The target is a cyclodeaminase/cyclohydrolase domain-containing protein from a Marinimicrobia bacterium, possibly a single domain of it. Its site is a largely helical surface of small and hydrophobic residues, interspersed with polar and charged ones.

Target sequence: MMELSLQLVNEGNPNSVSDVGVAGEVGMAAIRGACLNILINLPEVESDDRFVKDMNTKMDALIPKAEKLQKQILKETINKINS

Starting minibinder, 94 residues: SNLSPEEQAKEKKREAREALPIQIELIEIVTTFREKGQSLEQLAKDLKPLAKRAIAIADEEDPERSELIEAVKEGNPLVLIEKILALTAQILAN

Binder helix 1 makes most of the contacts, running from target Phe51 past Ile38 and Ile31 to Ile73. Binder helix 4 lies along the target stretch from Ala23 to Asn41. Each mutant is made from, and compared with, the best design so far, called the template. All structures are predictions, and every binding outcome is derived from them without measurement.

## Mutant 1: positions 20 and 27

With methionine in place of Leu20 and arginine in place of Ile27, the binder ranks worse, and neither change is kept. No reliable pose emerges. Ile27 sits against target Ile31, Ala34, Cys35 and Leu62, where a charge is probably costly to bury, but the two changes cannot be separated.

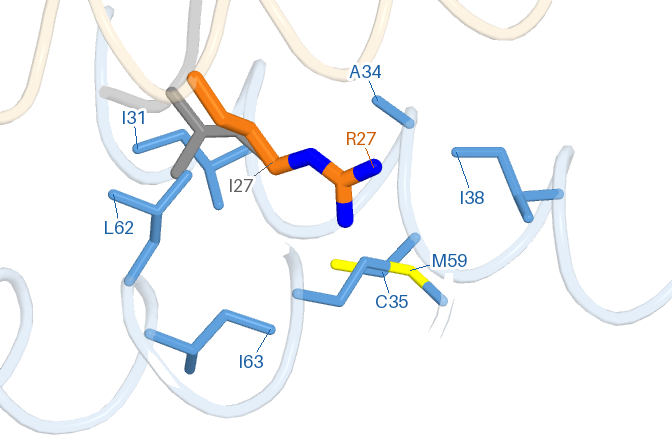
Arginine (orange) in place of binder Ile27 (gray), with target residues including Ile31, Ala34 and Leu62 in blue. In every panel, a dashed line is a polar contact in that particular model; the discussion ignores those that don't recur across predictions.

## Mutant 2: position 20

Isoleucine in place of Leu20 is predicted to strengthen binding and enters the template. The side chain keeps target Ile38 and Leu42 and exchanges Phe51 for Met55, while binder Leu40 leaves target Pro14. Branching nearer the backbone may fit this hydrophobic patch more closely.

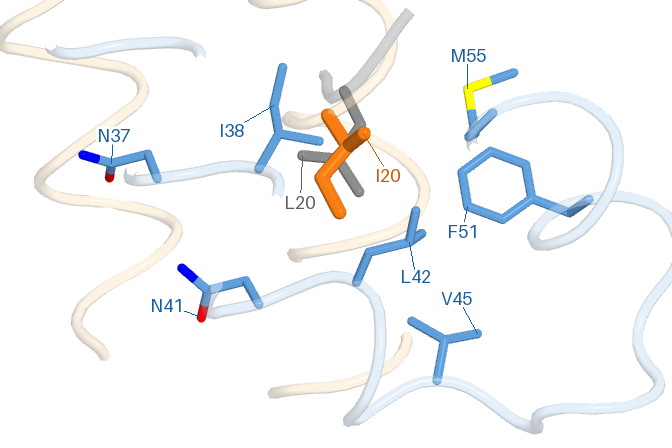
Isoleucine in place of binder Leu20, with target Ile38, Leu42, Phe51 and Met55.

## Mutant 3: position 21

Leucine in place of Pro21 leaves the ranking about the same. It retains target Phe51 and also reaches Met55, but the added hydrophobic contact brings no evident gain, so proline stays.

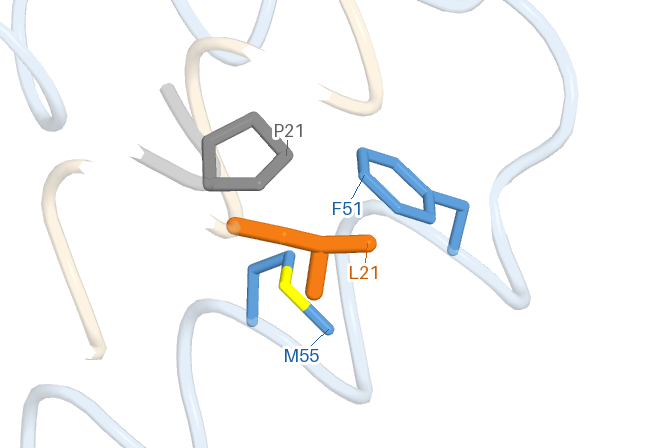
Leucine in place of binder Pro21, beside target Phe51 and Met55.

## Mutant 4: position 17

The mutant with aspartate in place of Arg17 is predicted to bind far worse and is dropped. Arginine lies against target Val45 and Phe51 and forms a salt bridge with Asp49. The mutant cannot be placed with confidence, but a short acidic side chain would plausibly repel Asp49 and cover the hydrophobic pair poorly.

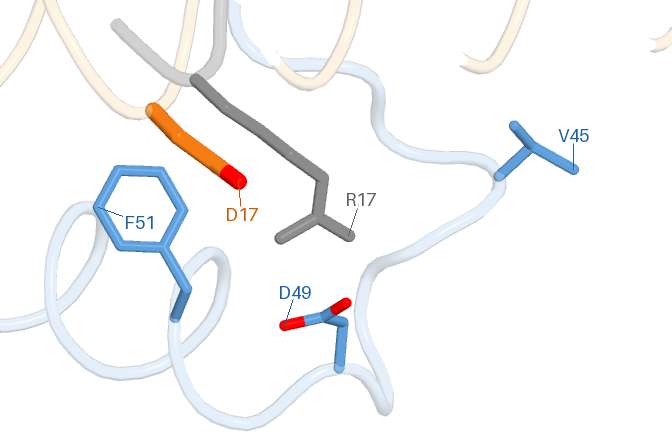
Aspartate in place of binder Arg17, with target Val45, Asp49 and Phe51.

## Mutant 5: position 12

Histidine in place of Lys12 is expected to make little difference and is not adopted. Lysine only grazes target Asn41, whereas histidine rests on and hydrogen-bonds to Glu44, and binder Leu40 gains target Asn15. A hydrogen bond at the rim may offer little over bonds to water.

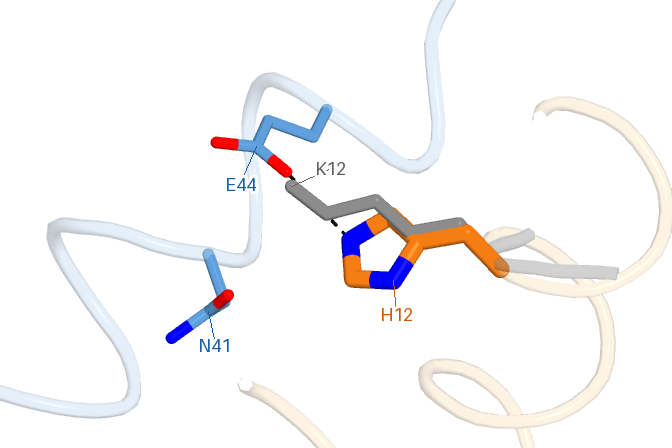
Histidine in place of binder Lys12, near target Asn41 and Glu44, with the old binder overlaid on the new pose.

## Mutant 6: position 27

Leucine in place of Ile27 is predicted to weaken binding, so isoleucine remains. Both touch target Ile31, Ala34, Cys35, Met59 and Leu62, and binder Glu28 even gains a salt bridge to target Lys58. The contacts do not explain the loss, which may reflect side-chain shape.

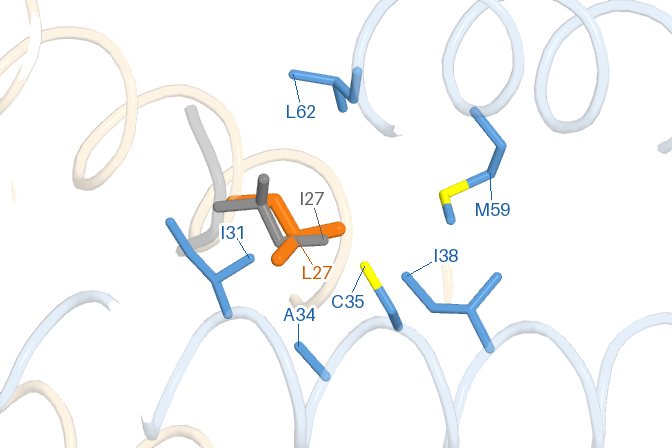
Leucine in place of binder Ile27, among target Ile31, Ala34, Cys35, Met59 and Leu62.

## Mutant 7: position 78

With lysine in place of Leu78 on helix 4, the binder ranks about level with the template, which stands. Lysine keeps target Val26 but loses Ala23. Binder Lys13 also loses a salt bridge to target Glu46, and binder Thr31 parts from target Lys65. Lysine's aliphatic stem may partly substitute for leucine.

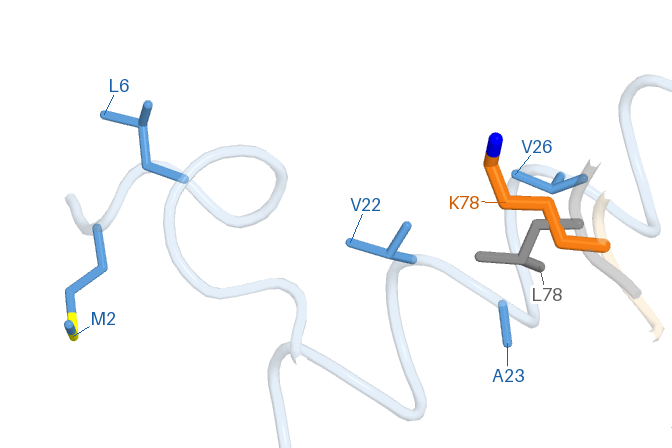
Lysine in place of binder Leu78, near target Val22, Ala23 and Val26.

## Mutant 8: position 34

Leucine in place of Arg34 is predicted to strengthen binding greatly and is carried forward. Arginine hydrogen-bonds to the backbone of target Gly24 and touches Leu69 and Ile73. Leucine gives up Gly24, keeps the other two and adds Ala66, probably covering this nonpolar patch without the cost of burying a charge.

Along the same helix, binder Lys13 gains target Val45, and binder Glu28 pairs with target Lys58. Binder Ile27 trades target Cys35 and Met59 for Ile63, and binder Thr31 leaves target Leu69.

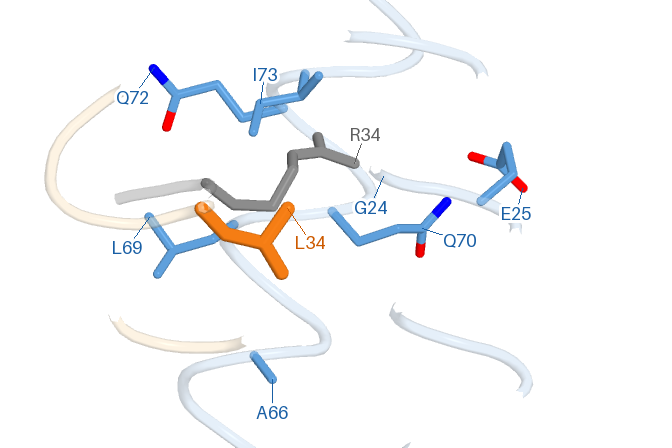
Leucine in place of binder Arg34, with target Gly24, Ala66, Leu69 and Ile73.

## Mutant 9: position 89

Asparagine in place of Ala89 is expected to hurt and is not retained. The helix 4 alanine just brushes target Asn37, while asparagine presses against it and forms a hydrogen bond. Binder Leu85 loses target Gly33, suggesting that the added bulk disturbs the close approach of the helices.

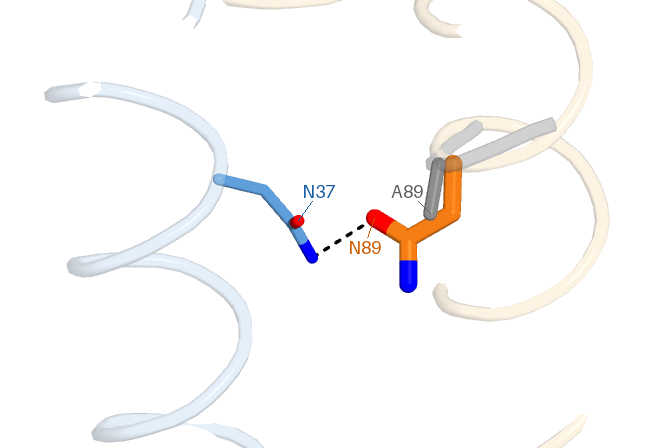
Asparagine in place of binder Ala89, opposite target Asn37.

## Mutant 10: position 35

Tyrosine in place of Glu35 ranks far worse, and glutamate stays. Glutamate lies against target Lys65 and Leu69 and forms a salt bridge with the lysine. Tyrosine keeps only Leu69, so the lost charge pair is a likely cause, perhaps compounded by the ring's bulk.

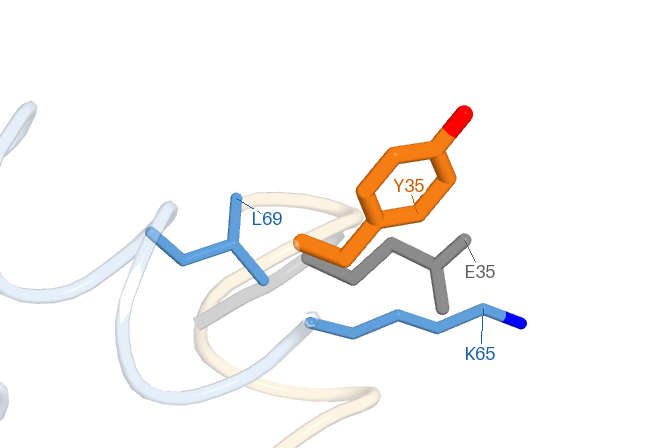
Tyrosine in place of binder Glu35, beside target Lys65 and Leu69.

## Mutant 11: position 23

Predicted binding is essentially unchanged with asparagine in place of Gln23, and the template stands. The shorter amide loses target Asn37, including a hydrogen bond, but keeps Ile38 and meets Ala34. Binder Ile24 loses target Met59. The hydrogen bond appears dispensable.

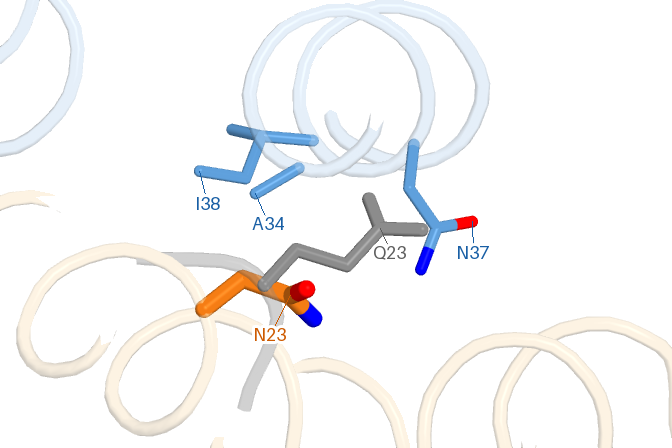
Asparagine in place of binder Gln23, with target Ala34, Asn37 and Ile38.

## Mutant 12: position 23

Arginine in place of Gln23 is predicted to weaken binding sharply and is discarded. Glutamine fits against target Asn37 and Ile38, whereas this mutant yields no dependable pose. Since either neutral amide is tolerated, arginine's size or charge is the probable obstacle.

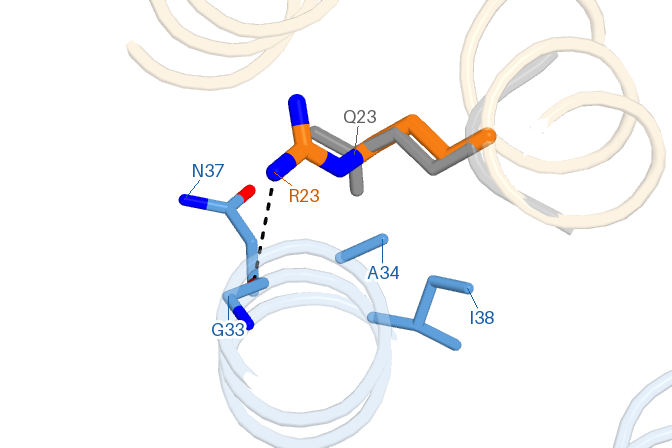
Arginine in place of binder Gln23, with target Gly33, Ala34, Asn37 and Ile38.

## Mutant 13: position 78

Tyrosine in place of Leu78 is expected neither to help nor to hurt, so the template keeps leucine. Both contact target Ala23 and Val26, although binder Leu85 loses target Ala30 in the mutant. The position seems to have room for a ring without rewarding it.

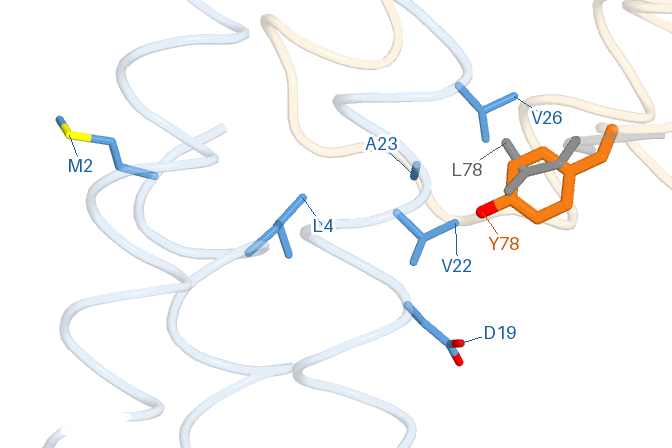
Tyrosine in place of binder Leu78, near target Asp19, Ala23 and Val26.

## Mutant 14: positions 34 and 78

With tyrosine in place of Leu34 and phenylalanine in place of Leu78, the binder is predicted to bind worse, and both changes are dropped. Tyr34 keeps target Ile73 but leaves Ala66 and Leu69 for Ala23, Gly24, Gly27 and Met28, hydrogen-bonding to the Ala23 and Gly27 backbone. Phe78 keeps target Ala23 and loses Val26.

Contacts also shift along helix 1, where binder Arg17 loses target Val45 and binder Ile24 loses target Ile38. Withdrawal from the patch around target Leu69 may contribute, but neither change is tested alone.

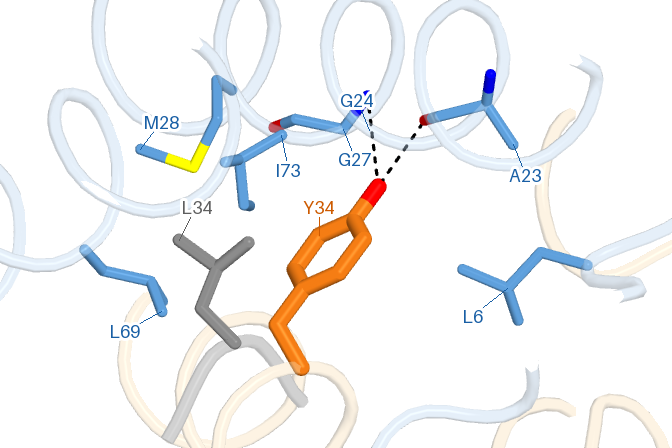
Tyrosine in place of binder Leu34, with target Ala23, Gly27, Met28, Leu69 and Ile73.

## Mutant 15: positions 17 and 78

With leucine in place of Arg17 and methionine in place of Leu78, the binder ranks better and becomes the template. The target partners are unchanged: Val45 and Phe51 for position 17, and Ala23 and Val26 for position 78. Binder Lys13 gains a hydrogen bond to target Ser47, while binder Leu85 loses target Ala30.

Arg17 has no salt bridge in the preceding template, so leucine may suit its nonpolar neighbours better, though this mutant alone cannot apportion the gain.

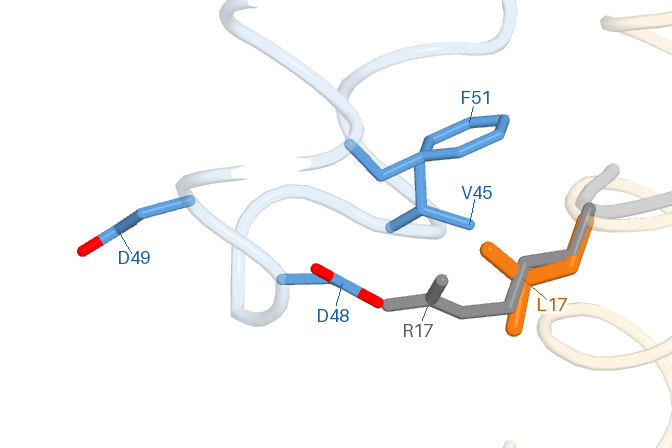
Leucine in place of binder Arg17, with target Val45, Asp48, Asp49 and Phe51.

## Mutant 16: position 17

Arginine in place of Leu17 is predicted to weaken binding, so leucine is retained. Arginine forms a salt bridge with target Asp49 and keeps Phe51 but loses Val45. Binder Lys13 and Ile24 lose target Ser47 and Met55, respectively. With Met78 held constant, this reversal isolates a benefit of Leu17, whose hydrophobic packing apparently outweighs the charge pair.

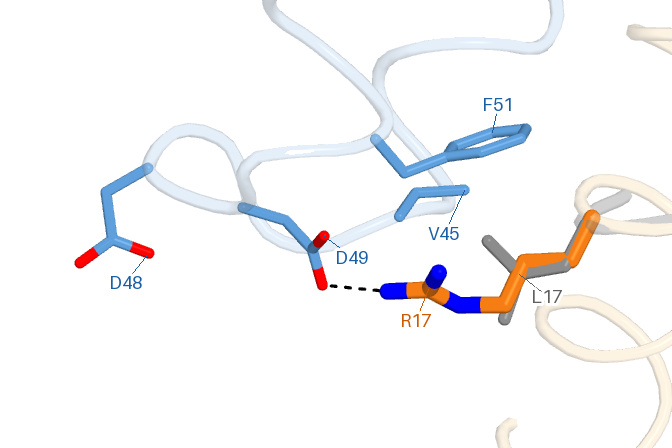
Arginine in place of binder Leu17, with target Val45, Asp48, Asp49 and Phe51.

## The resulting design

Mutant 15 is the best overall, carrying Leu17, Ile20, Leu34 and Met78 as its changes. It ranks far better than the starting design, and its interface is predicted with confidence.

Final sequence: SNLSPEEQAKEKKREALEAIPIQIELIEIVTTFLEKGQSLEQLAKDLKPLAKRAIAIADEEDPERSELIEAVKEGNPMVLIEKILALTAQILAN

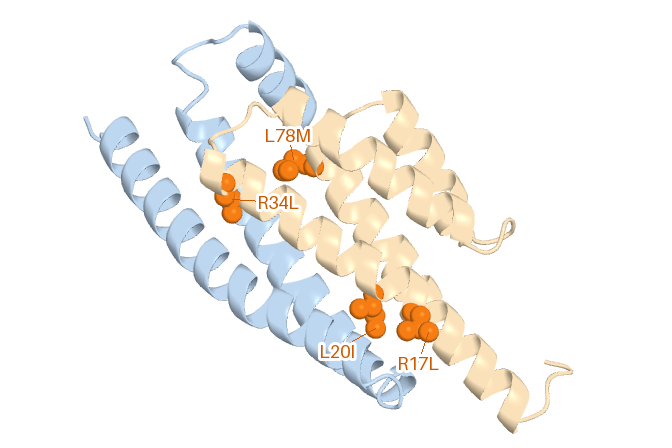
The whole final complex, with the target pale blue, the binder pale orange and side chains that differ from the start as orange spheres.

The predictions favor an aliphatic stripe along binder helix 1. Leu17 covers target Val45 and Phe51, and Ile20 and Ile24 share target Ile38 and Met55. Ile27 meets target Ile31 and Leu62, and Leu34 covers target Ala66, Leu69 and Ile73. Shape appears to matter, since isoleucine outranks leucine at both 20 and 27. Beside this stripe, the predictions favor glutamate at 35, paired with target Lys65, a neutral amide at 23 and a small residue at 89. Binder positions 12, 21 and 78 tolerate the single changes tried.

The changes to avoid, by the same predictions, are aspartate at 17, arginine at 17, 23 or 34 (and probably 27), and tyrosine at 35. An added hydrogen bond or salt bridge does not by itself signal better predicted binding, particularly when it comes at the expense of hydrophobic packing.